# An antibody Fv against the putative mRNA interferase YoeB, mutation by mutation

Target, the putative mRNA interferase YoeB: MALKAPDGKSTRDAVLAPQCLRDLEYWTRTKPKRARRVFKLVRSTLRDPFDGLGKPEPLRGEFAGSWSRRIDGEHRLIYRVTATRVYFLSARDHY

Starting antibody Fv, heavy chain (HC) and light chain (LC), each numbered sequentially from its own first residue: VH: EVKLVESGGGLVQPGGSLTLSCATSGFTISDYAMYWVRQTPEKRLEWVAYISGRYSSKYYSDAVKGRFTISRDNAKNTLFLQMSRLKSEDTAVYYCARATDDGFEYWGQGTSVTVSS VL: DVVMTQTPLSLPVSLGDQASISCRSSQSFLNELVGNLLHWYLQKPGQSPKLLIYKVSNRFSGVPDRFSGSGSGTDFTLKISRVEAEDLGVYFCSQQLGIPFVTFGGGTKLEIK

Backbone model:
Amino acid sequence: MALKAPDGKSTRDAVLAPQCLRDLEYWTRTKPKRARRVFKLVRSTLRDPFDGLGKPEPLRGEFAGSWSRRIDGEHRLIYRVTATRVYFLSARDHY
Amino acid sequence: EVKLVESGGGLVQPGGSLTLSCATSGFTISDYAMYWVRQTPEKRLEWVAYISGRYSSKYYSDAVKGRFTISRDNAKNTLFLQMSRLKSEDTAVYYCARATDDGFEYWGQGTSVTVSS
Amino acid sequence: DVVMTQTPLSLPVSLGDQASISCRSSQSFLNELVGNLLHWYLQKPGQSPKLLIYKVSNRFSGVPDRFSGSGSGTDFTLKISRVEAEDLGVYFCSQQLGIPFVTFGGGTKLEIK
């Protein structure tokens, strides 16, 4: 009998939305330390999407269902969590 | 065959405590996200608490945050909800449910909690 | 604060009738990458809820093809083409906003006239 876990795996894949990929490319060109910070946040998010680096907070209102982590005082990593994936939506100014 | 069976409900006074259990079989509990979902006397459904699979990430609805604790025992394939400082508005039937992005595919039969003086 | 509104609250039918139940979300959660995690459940008398339709229009295993779901954005509909006695109970829609957040509609009771 197959023992493969169905939907709802304990480990989530990372998915980069096009905007998030563009933001990371921008940081690698302009502020490499900031780009490295974003990757640390991504790793922390995949380990625990609700706790860890950057003060994860659920967003409200128009962005309800998404989460935010602080890259620094101005910039946020925005993501949405599903059972099998974390979708990283943006990594630069979220207004 | 996937089965979930809740137990531990009962009548309790305001301020009291209860621990609910959800015995599971037919799957490895640590491979799946699990929820406690409650149904009020008015028949409204509300999520209560969440625990992820292997990393045991936990989160709580605002109504219960700070008062309830979700946990599991992987060796016994059992999910728990420790409830404290119970209020009349916590009166409900409590279900455990296995969750995927396709929704709550499997639910237990529920266990009734009544908070009344 | 996201609200899922179901109408009607009670739907009396004769067996064999078509039934239509509406679920409206106060805002859209449709996402091109994720899709829309809008699900329907049936709670038969004395039972726990059971998954009926997932992701707007997909029937769960064992669900008869007389059940269909449709909609997009904020407006969703569950249809039963020919109501049978086993279809009676309370129908709930549910919107997953993003884990762990789930909001349920208030329910629609399908009952015999």

Every structure and every effect on binding described here was computed from modelled interfaces; none was measured in an experiment.

## 1. HC T100D/D102I with LC L97V/I99G

This mutant changed two residues in CDR-H3 and two in CDR-L3, and it scored below the starting design, which remained the current lead. In the lead, LC I99 lay against target V81, T82 and A83 and paired backbone to backbone with V81, while the backbone of LC L97 hydrogen-bonded to target R80. HC T100 only grazed A83, and HC D102 had no steady contact. The mutant's own placement was too uncertain to read. Glycine at LC 99 removes an oily side chain, a plausible but unproven cause among four mutations.

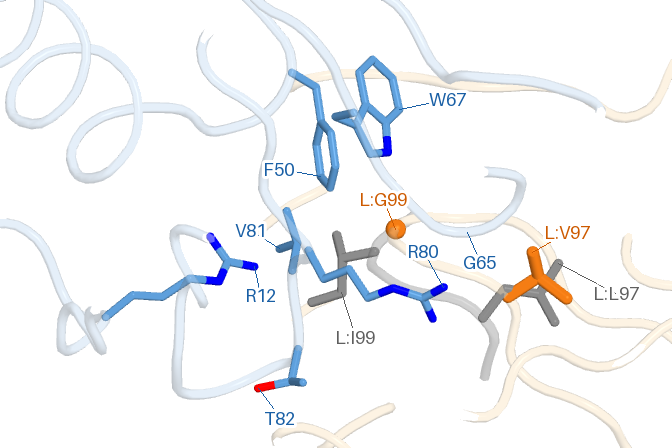
Close-up of LC I99G and L97V near target F50, W67, R80, V81 and T82; the old side chains are gray, the new ones orange and the target's residues blue. Here and below, any dashes link polar atoms that lie close in one sampled model; the text follows the consensus of the predictions, so the two can differ.

## 2. LC V34I

LC position 34 sits in CDR-L1, and V34I lengthened its side chain slightly. The modelled interaction got stronger, so this mutant became the current lead. Valine had touched target T82 and Y87; isoleucine kept both and also reached R80. The likely reason is size: a little more oily surface covers a little more of the target.

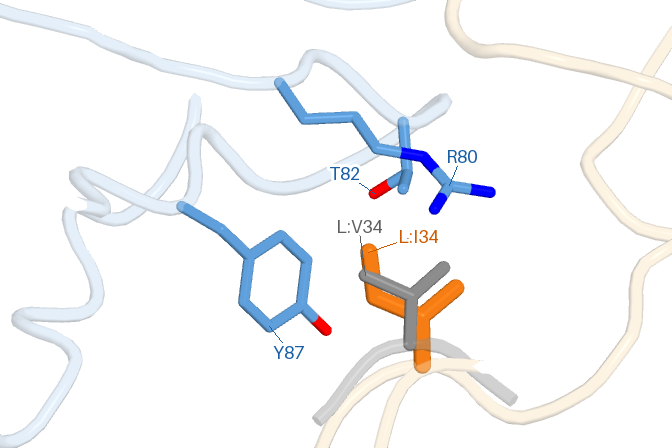
Close-up of LC V34I beside target R80, T82 and Y87.

## 3. HC S30Q/Y32N/G53N/D101R

Here the mutations were spread over all three HC loops, and the mutant fell far below the current lead, which was kept. HC D101, in CDR-H3, had been in contact with target T82 and A83, its side chain hydrogen-bonded to the backbone of A83. HC Y32 lightly touched D7, while S30 and G53 had no steady contact. No new contacts could be read with confidence. D101R swaps a short negative side chain for a long positive one, which probably cannot replace those contacts, but the other three mutations were not separated from it.

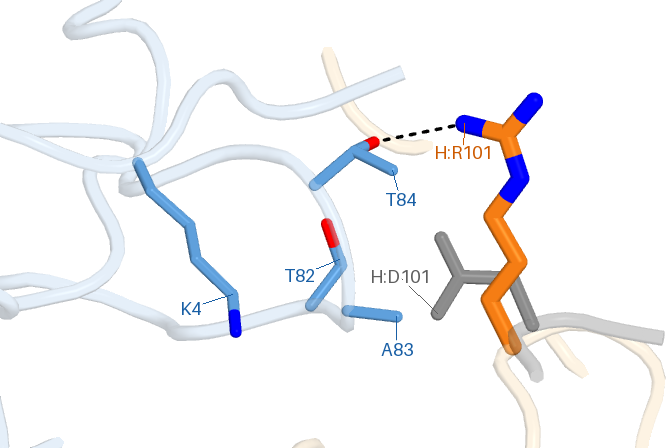
Close-up of HC D101R with target K4, T82, A83 and T84.

## 4. HC S52D/R54G with LC F29V/I99G

Two mutations in CDR-H2, one in CDR-L1 and one in CDR-L3 made up this mutant, whose modelled interface deteriorated badly; the current lead stayed. HC D52 gained a salt bridge with target R12 and contact with F50, but it also sat close to D48, another negative charge. HC G54 made a backbone hydrogen bond to K9, and LC V29 kept the one F29 had made to R80. LC G99 kept its backbone pairing with V81 but lost the side-chain contacts with F50, V81, T82 and A83. Elsewhere, HC Y50 lost its hydrogen bond to R12. The loss of oily contact at LC 99 may have outweighed the new salt bridge, though no single mutation can be blamed.

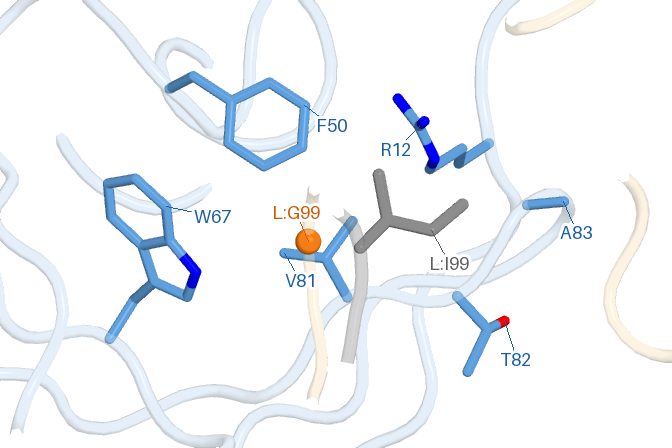
Close-up of LC I99G near target F50, W67, V81, T82 and A83.

## 5. HC Y59P/D101Y with LC G98N/I99T

This mutant altered CDR-H2, CDR-H3 and two neighbors in CDR-L3, and it underperformed the current lead in silico by a wide margin. The lead therefore stood. HC Y59 had rested on target F50 and W67, HC D101 had held T82 and A83, and LC I99 had covered F50, V81, T82 and A83; LC G98 made only slight contact. The new arrangement was too uncertain to describe. Proline lacks the aromatic ring of Y59, which may have mattered, but the four effects cannot be told apart.

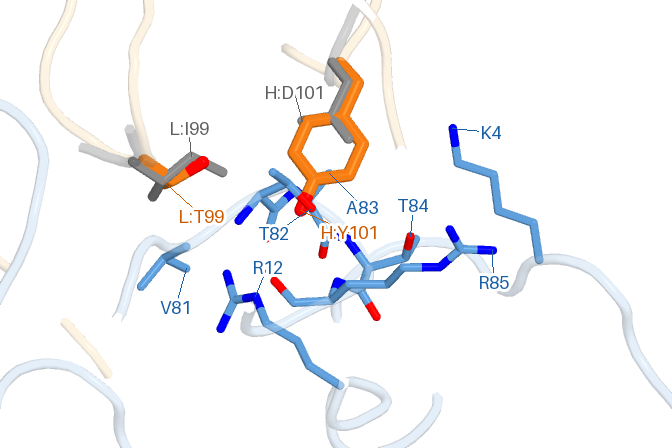
LC I99T and HC D101Y, laid onto the earlier design's pose, near target V81, T82, A83 and T84.

## 6. LC I99L

Tested alone in CDR-L3, I99L scored below the current lead, which was retained. Leucine kept the backbone pairing with target V81 and the contacts with V81 and T82, and its backbone added a hydrogen bond to W67. It lost contact with F50 and A83. Nearby, HC Y59 let go of F50 and LC I34 of T82. Both side chains are oily and similar in size, so the contacts show what shifted without fully explaining the drop.

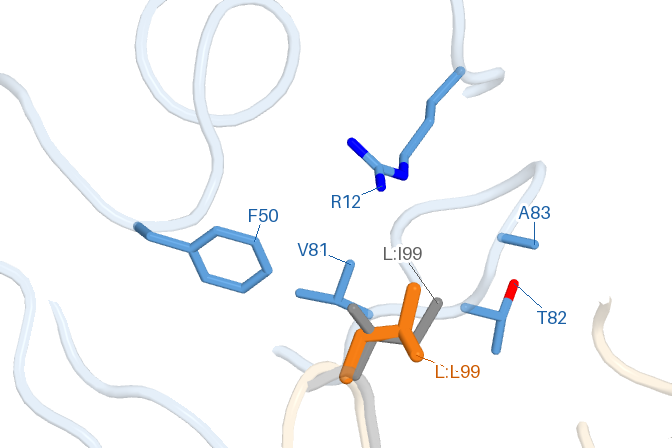
Close-up of LC I99L with target F50, V81, T82 and A83.

## 7. HC Y50R

HC Y50 lies in CDR-H2, and replacing it with arginine made the modelled interaction far weaker. The current lead was unchanged. Tyrosine had hydrogen-bonded to target R12 and lain against F50. The mutant's placement was uncertain, but charge offers a likely reason: arginine brings a second positive group toward R12.

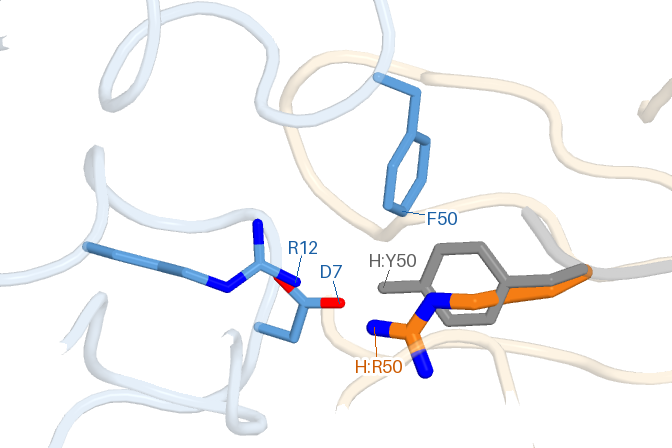
HC Y50R, laid onto the earlier design's pose, near target D7, R12 and F50.

## 8. HC A33V

HC A33, in CDR-H1, had no steady contact with the target. With A33V the modelled interface improved, and this mutant became the current lead. V33 now touched target A83, and HC D101 gained hydrogen bonds to T84 and to its backbone. There were costs: HC S57 lost contact with F50, D101 lost contact with T82, and a salt bridge between HC D62 and target R60 disappeared. A slightly larger oily side chain facing alanine probably helped.

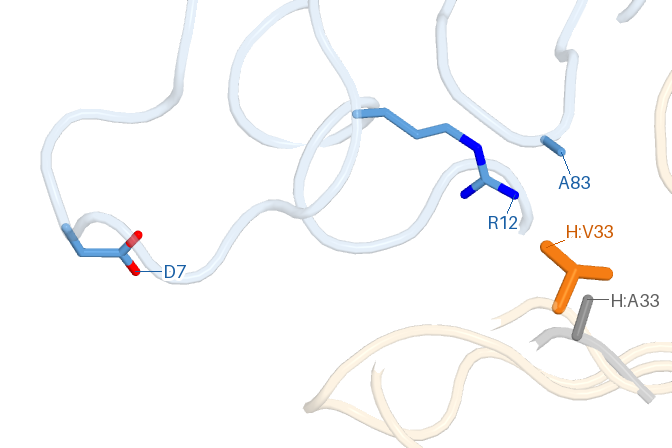
Close-up of HC A33V with target D7, R12 and A83.

## 9. LC L97G

L97G stripped the side chain from a CDR-L3 residue, and the mutant scored level with the current lead, so the lead was kept. The backbone hydrogen bond from LC 97 to target R80 was lost, leaving only slight contact with G65 and R80. That bond and the leucine side chain apparently contributed little to the prediction.

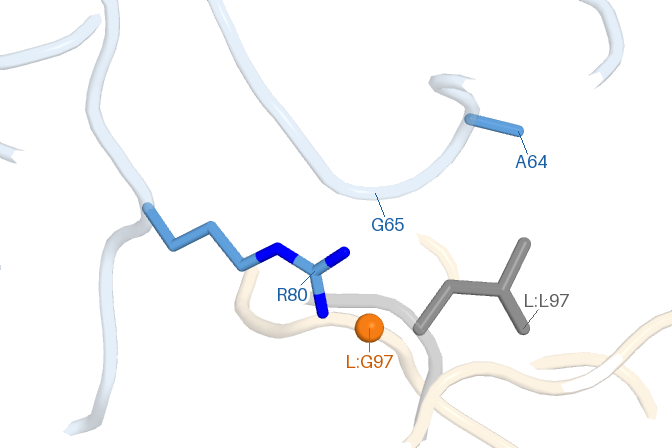
Close-up of LC L97G near target A64, G65 and R80.

## 10. HC A99V with LC F29N/L97F/I99G

One CDR-H3 mutation was combined with three in the LC, and the mutant scored far below the current lead, which held its place. HC V99 grazed target A83, just as alanine had. LC N29 hydrogen-bonded to R80 but gave up F29's contact with A64. LC F97 lost the backbone bond to R80 and made only light contacts around it. LC G99 kept its pairing with V81 but no longer covered F50, V81 or T82. Lost oily contact at LC 29 and 99 is a reasonable suspect, without a way to divide the blame.

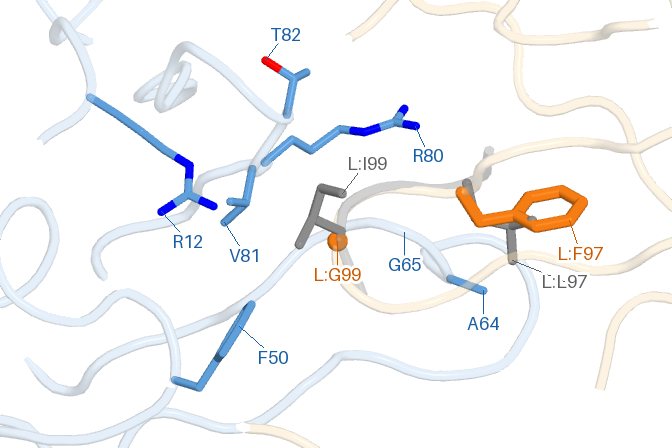
Close-up of LC I99G and L97F near target F50, A64, G65, R80, V81 and T82.

## 11. HC Y59H with LC I34L/L97I/I99V

All four mutations exchanged side chains for fairly similar ones, yet this mutant was far weaker than the current lead in the model. The lead was not replaced. HC H59, in CDR-H2, still touched target F50 but lost W67. LC L34 kept R80 and Y87 and added T82, LC I97 kept its backbone bond to R80, and LC V99 kept every listed contact of I99. HC R54 even gained contact with K9. So little was lost that the contacts do not explain so large a drop.

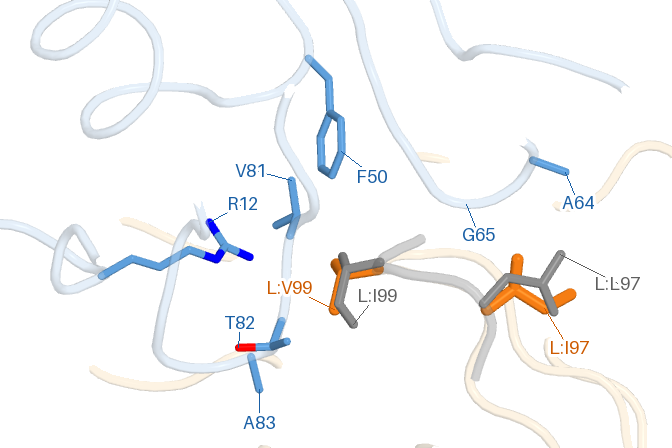
Close-up of LC I99V and L97I with target F50, A64, G65, V81, T82 and A83.

## 12. LC F101V

F101V replaced a CDR-L3 aromatic ring with a small branched side chain, and the modelled interface deteriorated sharply. The current lead remained. Phenylalanine had lain against target P58 and W67; valine kept no steady contact with the target. It is probably too small, and it lacks the ring that suits a tryptophan and proline surface.

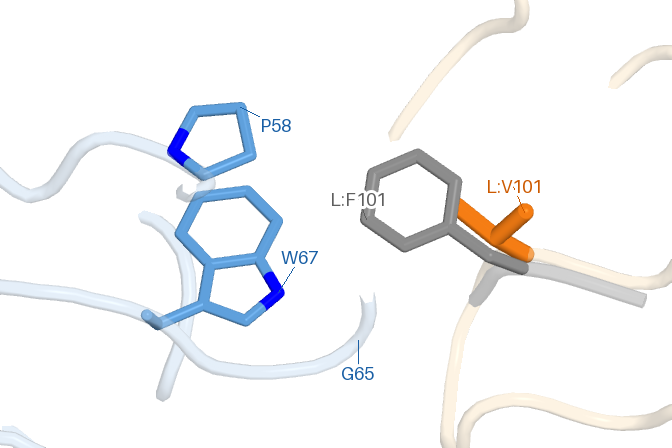
Close-up of LC F101V near target P58, G65 and W67.

## 13. LC I99N

Asparagine at this CDR-L3 position scored far below the current lead, which was kept. LC N99 retained the backbone pairing with target V81 and contact with V81 and T82, and its backbone gained a hydrogen bond to W67. Contact with F50 was lost, though HC S57 regained its own. Polarity is the likely problem, since an amide replaced an oily side chain among largely oily contacts.

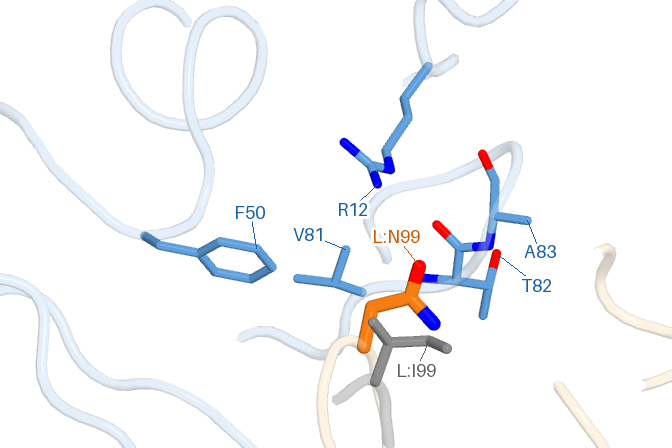
Close-up of LC I99N with target F50, V81, T82 and A83.

## 14. HC G53I

HC G53 sits in CDR-H2 and had no steady contact with the target. G53I underperformed the current lead by a large margin in silico, and the lead stood. Isoleucine did gain contact with target T11, and LC I34 gained T82, while HC D101 lost its hydrogen bond to the backbone of T84. An oily side chain may gain little from polar T11, but these contacts do not account for the size of the fall.

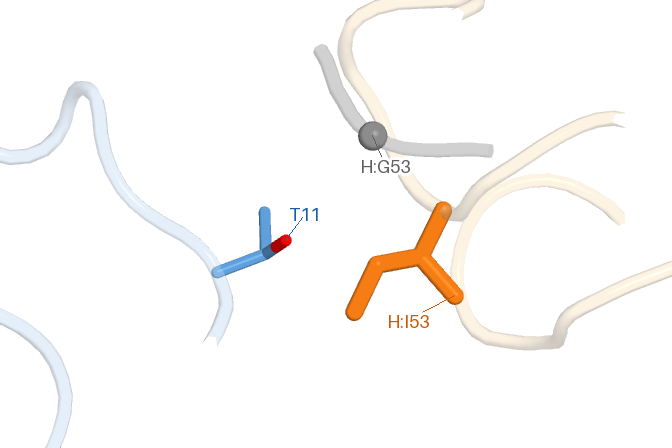
Close-up of HC G53I beside target T11.

## 15. HC R54Q/S57F with LC L33F/I99S

This mutant paired two CDR-H2 mutations with one in CDR-L1 and one in CDR-L3, and its modelled interaction was far weaker. The current lead carried on. In that lead, HC S57 hydrogen-bonded to target D48, LC L33 touched A17 and Y87, and LC I99 covered F50, V81 and T82; HC R54 had no steady contact. The new contacts could not be placed reliably. Phenylalanine at HC 57 cannot make a side-chain hydrogen bond to D48, and serine at LC 99 is small and polar; either could have hurt.

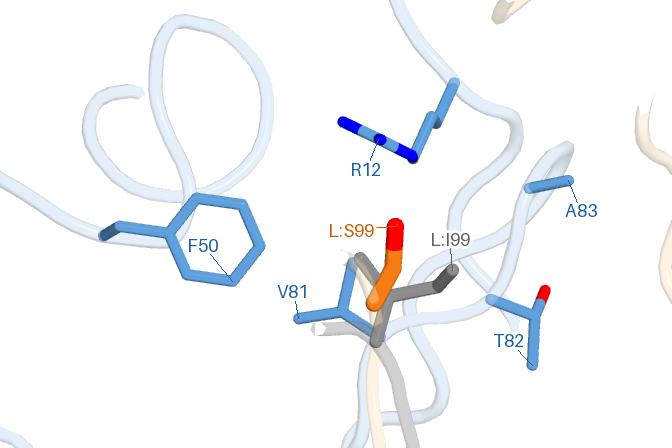
Close-up of LC I99S near target F50, V81, T82 and A83.

## 16. HC S52A/A99L with LC N31H/I99L

Here CDR-H2, CDR-H3, CDR-L1 and CDR-L3 each took one mutation. The mutant outperformed the current lead in silico and replaced it. HC A52 and L99 made the same slight contacts, with target R12 and A83, as the residues before them. LC H31 settled against L89, which N31 had only brushed. LC L99 lost F50 but gained A83 and a backbone hydrogen bond to W67, keeping V81 and T82. LC L37 gained T82, while LC L97 lost its backbone bond to R80. I99L alone had scored lower in an earlier lead, so its value may depend on its surroundings; the gain belongs to the set.

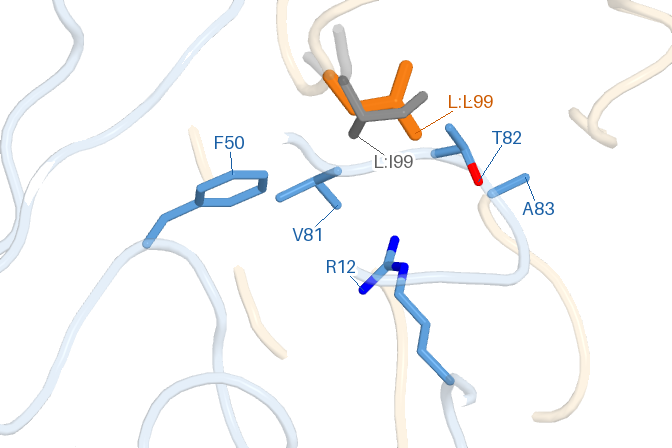
Close-up of LC I99L, from the four-mutation mutant, with target F50, V81, T82 and A83.

## 17. HC D101F

D101F put an aromatic ring in CDR-H3 where an acid had been, and it scored far below the current lead, which was kept. HC D101 had hydrogen-bonded to target T82 and T84 and to the backbones of A83 and T84. Phenylalanine only skimmed A83. Contacts from HC S57 to D48, HC Y59 to F50 and LC L37 to T82 also vanished. The likely reason is that phenylalanine's side chain cannot hydrogen-bond.

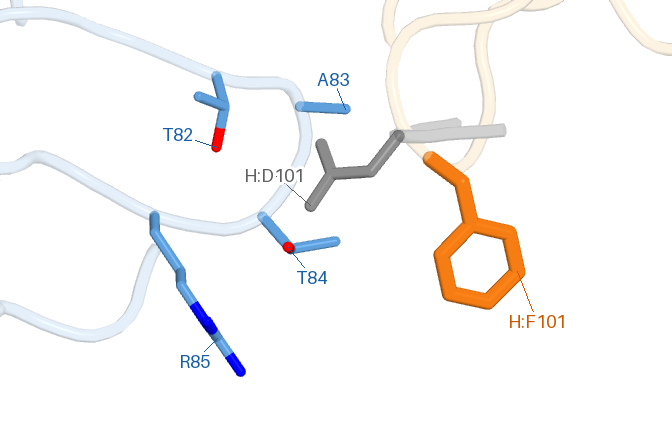
Close-up of HC D101F with target T82, A83, T84 and R85.

## 18. LC I34V

I34V restored the original valine in CDR-L1, now in a changed interface. It scored about the same as the current lead, which was retained. Both side chains touched target R80 and Y87, consistent with the even result. The extra bulk of isoleucine, useful earlier, no longer made a clear difference.

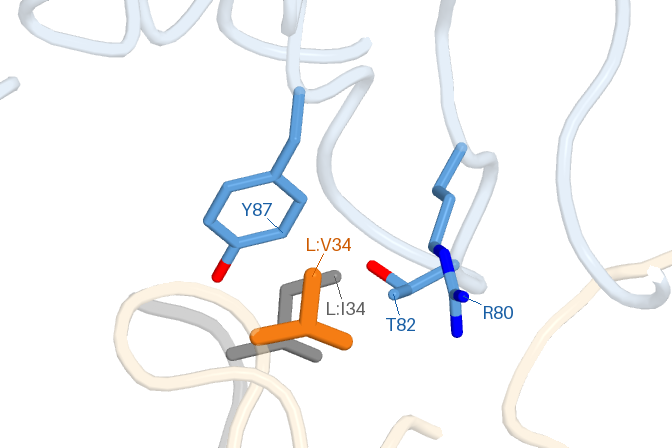
Close-up of LC I34V beside target R80, T82 and Y87.

## The final design

The best design overall was the mutant from trial 16. It carried HC A33V/S52A/A99L and LC N31H/V34I/I99L, and its modelled interaction was far stronger than that of the starting Fv.

Final design, HC and LC: VH: EVKLVESGGGLVQPGGSLTLSCATSGFTISDYVMYWVRQTPEKRLEWVAYIAGRYSSKYYSDAVKGRFTISRDNAKNTLFLQMSRLKSEDTAVYYCARLTDDGFEYWGQGTSVTVSS VL: DVVMTQTPLSLPVSLGDQASISCRSSQSFLHELIGNLLHWYLQKPGQSPKLLIYKVSNRFSGVPDRFSGSGSGTDFTLKISRVEAEDLGVYFCSQQLGLPFVTFGGGTKLEIK

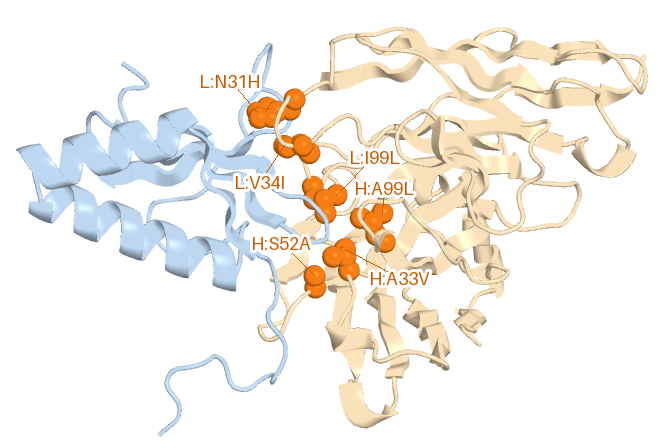
The whole final complex, with the target pale blue, the binder pale orange and the side chains that differ from the start shown as orange spheres.

## What this target wants from a binder

The predictions favor a short acid at HC 101, where it can hydrogen-bond with target T82, A83 and T84. Phenylalanine alone was much worse there, and arginine and tyrosine appeared only in mutants that fell far behind.

They also favor aromatic side chains facing the target's F50, P58 and W67. LC F101 and HC Y50 have the clearest support, from single mutations. HC Y59 probably belongs with them, but it was changed only in combinations. Near target R12, avoid adding positive charge at HC 50.

LC 99 seems to want an oily side chain against V81 and T82. Asparagine alone was much worse, and glycine, serine and threonine appeared only in losing combinations. The choice between isoleucine and leucine looks dependent on context, and valine was never tested alone.

Small oily side chains suit HC 33, beside A83, and LC 34, beside R80 and Y87, where valine and isoleucine ended level. LC 97 tolerated glycine, so it is a poor place to seek large gains. At HC 53, keep glycine rather than isoleucine. The remaining positions changed only in groups, so their separate effects stay open.